# Reading an antibody interface with a DUF211 protein

An arginine on a helix of the target, a DUF211 domain-containing protein, meets the starting antibody's heavy chain both by packing and by charge. Around it lies a mostly helical site of charged, polar and hydrophobic side chains.

Target sequence: MGILRAVLDVLIPIKGIGIDELSLVLERVRGVEGVNITVKEIDVETESILIVIEGRDIDLKEVERELLNYGGVIHSIDQVISGKKIVEIPEFLYEL

Starting antibody Fv: VH: QVQLQESGPGLVKPSETLSLTCTVSGFSNKNVMWHWVRQAPGKGLEWLGVIFNDGDTLYNTPFTSRLTISVDTSKNQFSLKLSSVTAADTAVYYCARQDYGGNYHWGQGTLVTVSS VL: EIVLTQSPDFQSVTPKEKVTITCRASQSVFKSLHWYQQKPDQSPKLLIKHGSELESGIPSRFSGSGSGTDFTLTINSLEAEDAATYYCQQNQLARLTFGQGTKLEIK

The predicted pose of the binder on its target:
């Protein structure tokens, strides 16, 4: 079954690919069925983006390689879900 | 500044293994990819394969059974082995580094001739 | 496999004129299309990355445009030193392919 969801904190250059096209690039990666990219922070030369990828048996190494092609660097992997179904965080943990 | 230099035998006999090394100034295995590309005389550029920072490789489909790409971080080198060569493998062989941001840095190339 | 088809294969051009070379991809490469210049007995030299980004040290007479499947390299005022073979290259999913090349000669 493999990886069903990953949440990536990514730093990427402002110049170059837009997040609209980047989402389509990542959609081509093996196992990816959906992509959400949200801009968290913009600096002079770079932006911090949150990438949520869902699918079945997602190839995270290939995701990283595609990001690298456009100068994207994974700063952290904030969530990984694997198995047969997505197990969401219980609501009570959102409050700490 | 990154500089790459290919080295190895210029002549290889048919059916033997072609072996090349790329020596890199400014070597780093982080956020880079290492490619081999070749060019037969009078022909275009042909990608052979790539090795990633974690040691994983991808090979162009015609070469999957004959090609091995490896890296030696202690010597700042990555290498190519192509087994069972024929005259069709005569080419200039280039190593190339793909950096963060998609920049490519090419070596000078080395001619390998496959001949009895 | 993503096939890149360049046009023309060969062009004989007059100095100072504008030259246009096209590259068509068999499927979208988004902006991941790069242009190289190769002179005889030399390694390829990167001119344009990501469709339109001019590489440092490359004369401003070179420019690139396009995204998706259709890309263009333009030399706005050809100089004698620009006689060379030009290649486009894509790198989707870390797999490289090259166009067949366009040879420019000076009349």
């Amino acid at each position: 079954m493999g990886i069903l969801r990953a949440v990536l904190d990514v730093l990427i250059p402002i110049k170059g690919i837009g997040i609209d096209e980047l989402s389509l690039v990542l959609e081509r990666v093996r196992g990816v069925e959906g992509v959400n990219i949200t801009v968290k922070e913009i600096d002079v030369e770079t932006e911090s983006i949150l990438i949520v990828i869902e699918g079945r048996d997602i190839d995270l190494k290939e995701v990283e390689r595609e990001l690298l092609n456009y100068g994207g660097v994974i700063h952290s992997i904030d969530q990984v879900i694997s198995g047969k179904k997505i197990v969401e965080i219980p609501e009570f943990l959102y409050e700490l | 500044q990154v500089q790459l230099q290919e080295s190895g035998p210029g002549l290889v006999k048919p059916s033997e293994t072609l072996s090349l090394t790329c020596t890199v100034s400014g070597f780093s295995n982080k956020n880079v990819m290492w490619h081999w590309v070749r060019q037969a005389p009078g022909k275009g550029l042909e990608w052979l394969g790539v090795i990633f920072n974690d040691g994983d490789t991808l090979y162009n489909t015609p070469f999957t059974s004959r090609l091995t790409i490896s890296v030696d971080t202690s010597k700042n080198q990555f290498s190519l082995k192509l087994s069972s060569v024929t005259a069709a493998d005569t080419a200039v062989y280039y190593c190339a580094r793909q950096d963060y941001g998609g920049n490519y840095h090419w070596g000078q190339g080395t001619l390998v001739t496959v001949s009895s | 496999e993503i096939v890149l088809t360049q046009s023309p294969d060969f062009q004989s051009v007059t100095p100072k004129e504008k030259v246009t070379i096209t590259c068509r991809a068999s499927q979208s490469v988004f902006k991941s299309l790069h242009w190289y210049q190769q002179k005889p007995d030399q390694s390829p030299k990167l001119l344009i990355k990501h469709g339109s980004e001019l590489e440092s040290g490359i004369p401003s007479r070179f420019s690139g445009s396009g995204s998706g499947t259709d890309f263009t390299l333009t030399i706005n005022s050809l100089e004698a030193e620009d006689a060379a073979t030009y290649y486009c290259q894509q790198n989707q999913l870390a797999r490289l392919t090259f166009g067949q090349g366009t040879k420019l000669e000076i009349k």

Every structure and outcome here is a model's prediction, not an experimental measurement. Residues are numbered sequentially along each chain. Each candidate is compared with the working design, the best one so far.

## 1. Heavy-chain G102A

What does G102A do to the predicted strength of the complex?

Result: It strengthens it, and the substitution is kept. In CDR-H3, Gly102 grazes target Leu68 and Asn69, while alanine grazes only Asn69. Light-chain Gln92 also loses its hydrogen bond to target Arg28. These contacts do not explain the gain, though alanine may steady the loop.

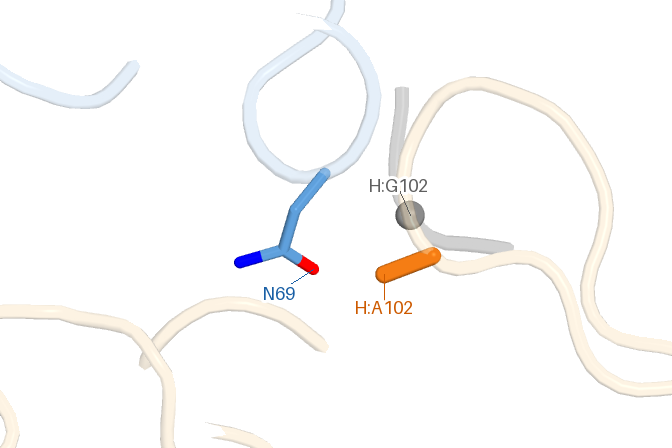
Heavy-chain G102A beside target Asn69, with the old side chain gray, the new one orange and the target blue. Throughout, dashed lines are the polar contacts of just the one model drawn; the discussion ignores those that don't recur across predictions.

## 2. Light-chain F30I

Which way does the predicted affinity move with F30I?

Result: Upward, so Ile30 joins the working design. Phenylalanine at this CDR-L1 position rests against target Leu24, Val25 and Arg28. Isoleucine keeps these and adds Glu21. Elsewhere in the light chain, Lys31 now packs against target Tyr70, Ser32 gains a backbone hydrogen bond with that tyrosine, and Gln92 regains its bond to target Arg28. A compact hydrophobic side chain may let the loop settle closer.

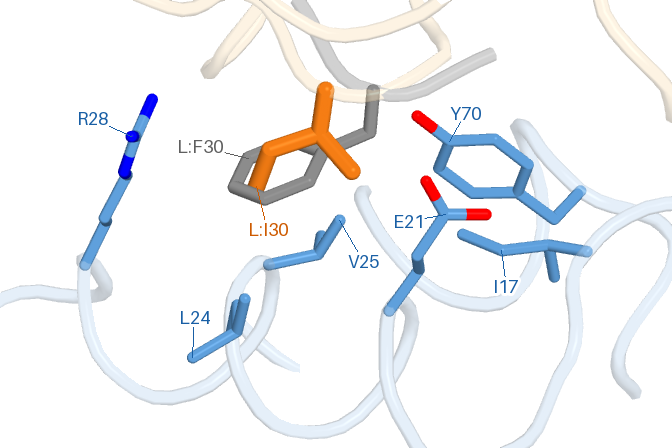
Light-chain F30I among target Ile17, Glu21, Leu24, Val25, Arg28 and Tyr70.

## 3. Light-chain S32V

Is S32V harmful or helpful to modelled binding?

Result: Harmful, apparently, so serine stays. Ser32 in CDR-L1 hydrogen-bonds with target Tyr70, whereas valine only leans on it. Heavy-chain Gln98 and light-chain Asn91 gain hydrogen bonds to target Asn69, but heavy-chain Tyr100 loses its bond to target Gly71, as does light-chain Ser67 to target Glu21. A small hydroxyl group seems to suit this polar network better.

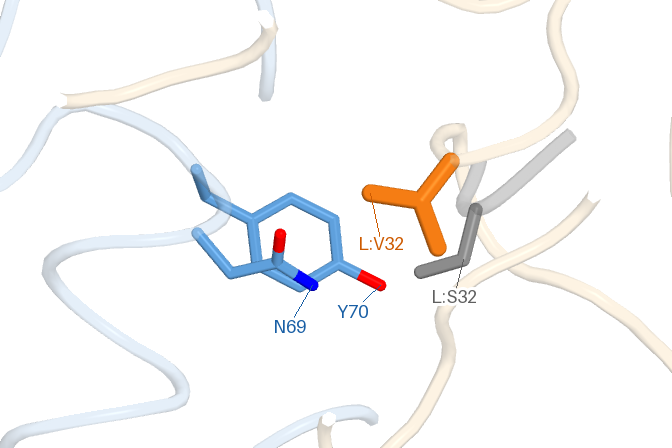
Light-chain S32V beside target Asn69 and Tyr70.

## 4. Light-chain V29D

Is the V29D candidate expected to gain or lose affinity?

Result: It is expected to lose a great deal and is set aside. Val29 in CDR-L1 only brushes target Arg28 and Tyr70, yet with aspartate the antibody cannot be placed reliably. Valine may support the loop from within, where a charge would be costly.

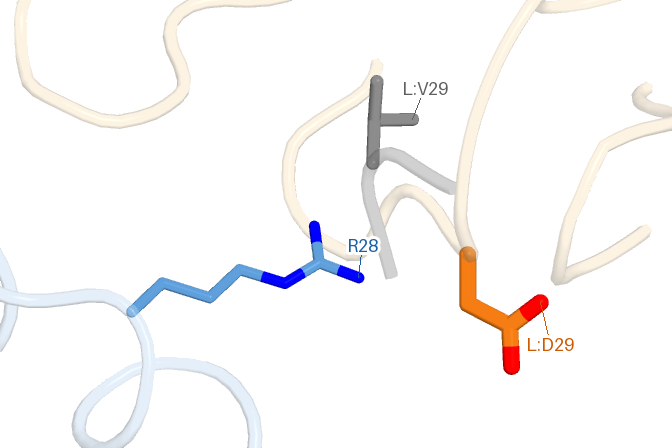
Light-chain V29D, laid onto the earlier design's pose, near target Arg28.

## 5. Heavy-chain N31H

Is predicted binding worse or better with N31H?

Result: Neither; it is about unchanged, and Asn31 stays. Both side chains lie against target Leu68 from CDR-H1, so the ring appears to add little.

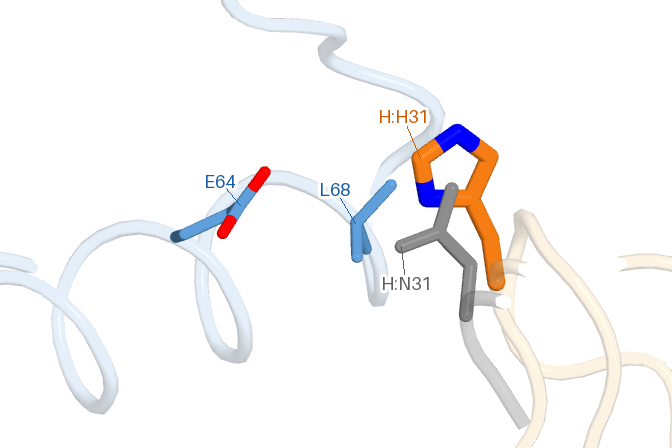
Heavy-chain N31H near target Glu64 and Leu68.

## 6. Heavy-chain Y100I

Should Y100I be considered a downgrade from the working design?

Result: No, it is a predicted upgrade and is carried forward. Tyr100 in CDR-H3 covers target Leu68, Gly71 and Val73 and hydrogen-bonds to the Gly71 backbone. Isoleucine retains only the packing with Leu68 and Gly71. The contacts alone do not explain the gain; perhaps a smaller hydrophobic group fits this spot more easily.

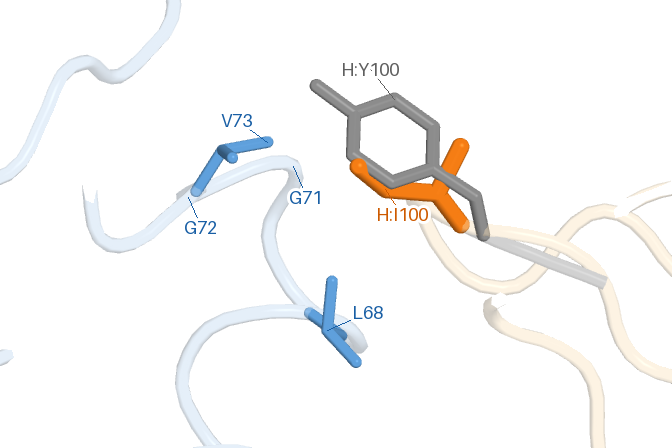
Heavy-chain Y100I with target Leu68, Gly71, Gly72 and Val73.

## 7. Light-chain L93R

What does L93R do to the computed strength of the complex?

Result: It weakens it greatly, so leucine remains. Leu93 in CDR-L3 nestles against target Val29, Glu62 and Glu66, with a backbone hydrogen bond to Glu66. The arginine candidate has no dependable binding geometry. Although the glutamates might seem to invite a positive charge, the position probably depends on nonpolar packing.

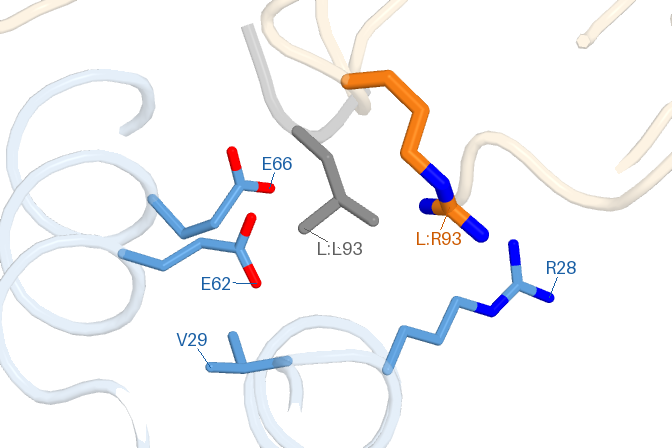
Light-chain L93R, laid onto the earlier design's pose, with target Arg28, Val29, Glu62 and Glu66.

## 8. Heavy-chain F52D

In which direction does F52D move the predicted affinity?

Result: Sharply downward, and Phe52 is retained. Its ring in CDR-H2 lies against target Arg65. Aspartate instead forms salt bridges with target Lys61 and Arg65, but heavy-chain Asp54 and Asp56 lose theirs to Arg65, and light-chain Lys31 loses its packing with target Tyr70. The added acid seems to compete with its neighbors while giving up the ring's surface.

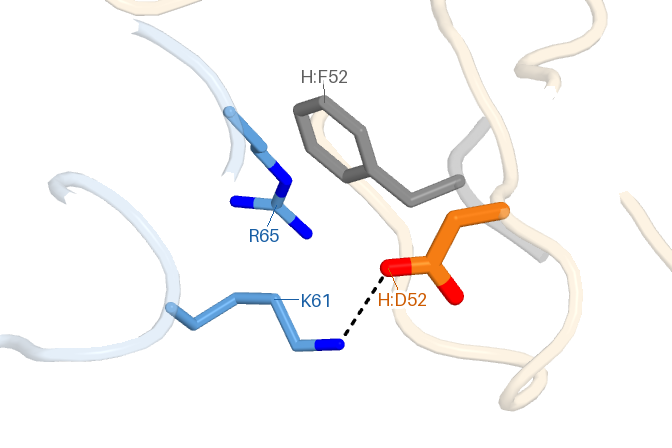
Heavy-chain F52D beside target Lys61 and Arg65.

## 9. Heavy-chain N53S

Does N53S harm or help predicted binding?

Result: Neither, apparently, and Asn53 stays. This fits a CDR-H2 position where neither side chain keeps a lasting contact with the target.

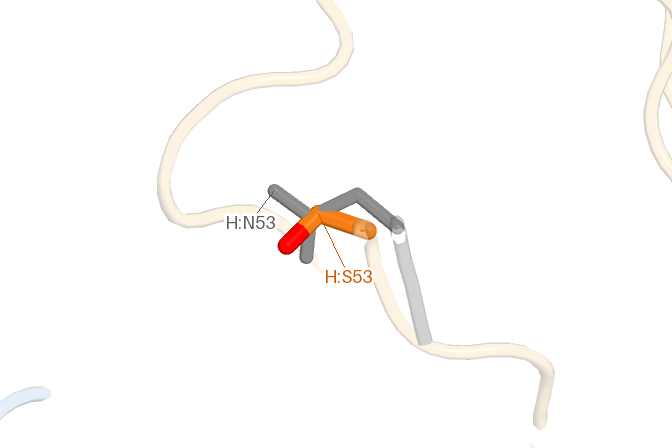
Heavy-chain N53S, with no target residue close enough to be drawn.

## 10. Light-chain Q92S

Is the Q92S candidate likely to gain or lose affinity?

Result: Likely neither; predicted affinity holds, and the working design keeps glutamine. Gln92 in CDR-L3 packs against and hydrogen-bonds to target Arg28, while serine merely skims target Glu66. The glutamine's contact therefore looks dispensable.

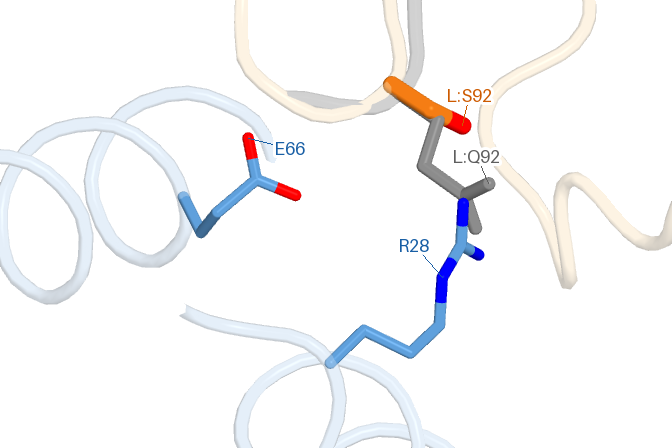
Light-chain Q92S with target Arg28 and Glu66.

## 11. Light-chain Q92R

Is modelled binding worse or better with Q92R?

Result: Far worse, so Gln92 stays. No trustworthy complex emerges for this candidate. Since serine is tolerated, losing glutamine's hydrogen bond is an unlikely cause. More plausibly, a long, positive side chain crowds or repels target Arg28.

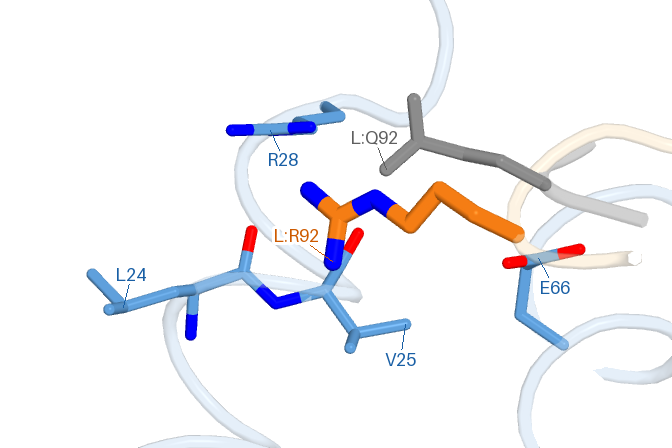
Light-chain Q92R, laid onto the earlier design's pose, with target Leu24, Val25, Arg28 and Glu66.

## 12. Light-chain I30Y

Does I30Y count as a downgrade from the working design?

Result: Yes, a large predicted downgrade, and it is dropped. Ile30 fits against target Glu21, Leu24, Val25 and Arg28, whereas tyrosine leaves the antibody's placement uncertain. Phenylalanine already trails isoleucine here, and an added hydroxyl may make the ring too long and polar for the patch.

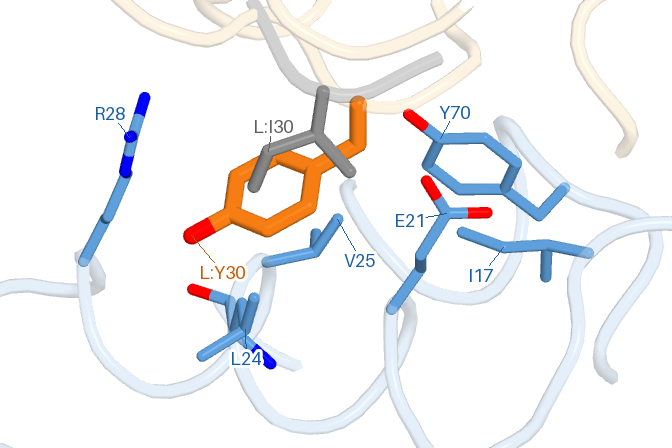
Light-chain I30Y, laid onto the earlier design's pose, among target Ile17, Glu21, Leu24, Val25, Arg28 and Tyr70.

## 13. Light-chain I30K

What does I30K do to the predicted strength of the complex?

Result: It weakens it severely, and Ile30 remains. The model finds no convincing arrangement with lysine. Any attraction to target Glu21 is probably outweighed by replacing isoleucine's packing with a charge beside target Leu24, Val25 and Arg28.

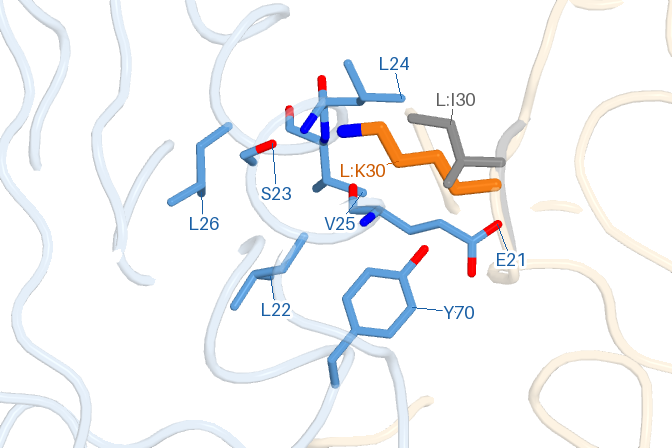
Light-chain I30K, laid onto the earlier design's pose, with target residues including Glu21, Leu24, Val25 and Tyr70.

## 14. Heavy-chain D54Q

Where does the computed affinity go with D54Q?

Result: Steeply downward, so aspartate is kept. Asp54 in CDR-H2 forms salt bridges with target Lys61 and Arg65, and the glutamine candidate cannot be positioned with confidence. Losing the negative charge is the likely cause, though the extra length may contribute.

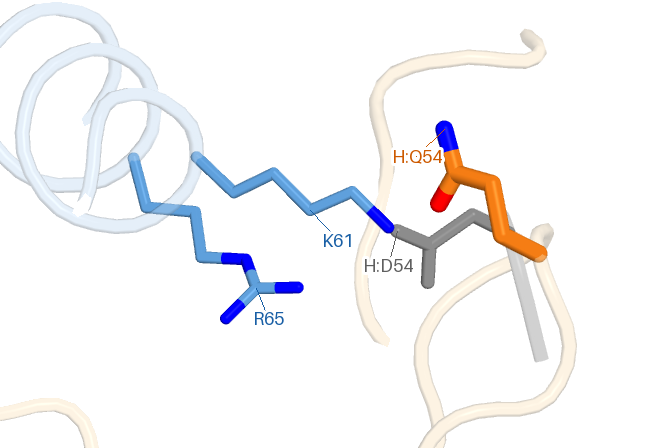
Heavy-chain D54Q, laid onto the earlier design's pose, beside target Lys61 and Arg65.

## 15. Heavy-chain N31Q

Is N31Q harmful or helpful to predicted binding?

Result: Neither, apparently, so Asn31 remains. Glutamine rests on target Leu68 as asparagine and histidine do, suggesting a tolerant position.

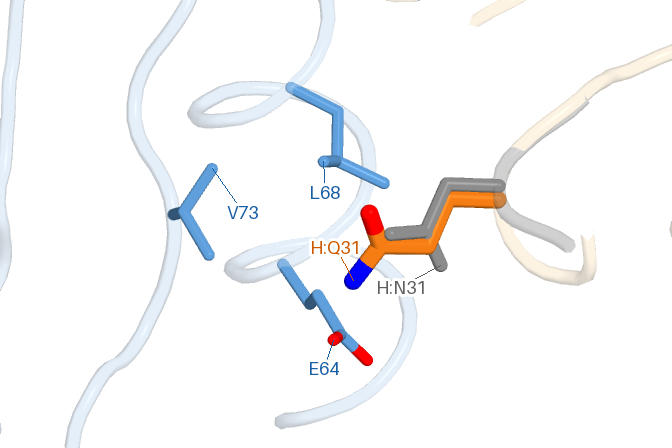
Heavy-chain N31Q near target Glu64, Leu68 and Val73.

## What this target wants

The best design combines heavy-chain G102A and Y100I with light-chain F30I. It is predicted to bind far better than the start, and its interface is modelled with confidence.

Final sequence: VH: QVQLQESGPGLVKPSETLSLTCTVSGFSNKNVMWHWVRQAPGKGLEWLGVIFNDGDTLYNTPFTSRLTISVDTSKNQFSLKLSSVTAADTAVYYCARQDIGANYHWGQGTLVTVSS VL: EIVLTQSPDFQSVTPKEKVTITCRASQSVIKSLHWYQQKPDQSPKLLIKHGSELESGIPSRFSGSGSGTDFTLTINSLEAEDAATYYCQQNQLARLTFGQGTKLEIK

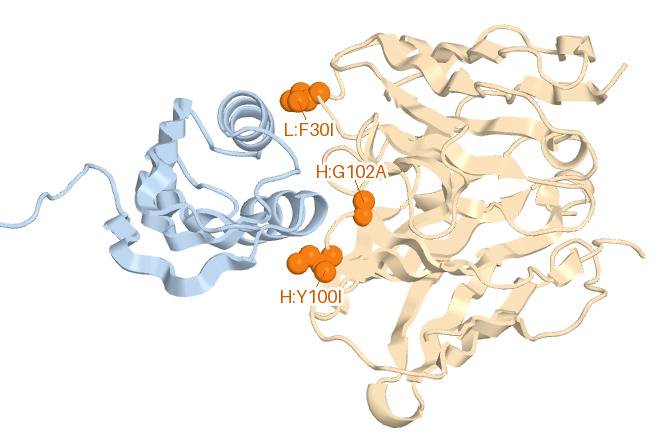
The whole final complex, with the target pale blue, the binder pale orange and the side chains that differ from the start as orange spheres.

The predictions favor aliphatic side chains at the main packing sites: light-chain Ile30 on target Leu24 and Val25, light-chain Leu93 by target Val29, and heavy-chain Ile100 on target Leu68 and Gly71. Facing target Lys61 and Arg65, they favor the acidic heavy-chain Asp54, supported by Asp56, with the Phe52 ring against the arginine.

Around target Asn69 and Tyr70, small residues fare well. Light-chain Ser32 supplies hydrogen bonds, and heavy-chain Ala102 bonds backbone to backbone with target Asn69 in the final model. Heavy-chain positions 31 and 53 accept the polar alternatives tried, and light-chain position 92 accepts serine.

In the light chain, the predictions argue against positive charge at 30, 92 or 93, an aromatic ring at 30, aspartate at 29 and valine at 32. In the heavy chain, they argue against neutralizing Asp54 or trading Phe52 for another acid.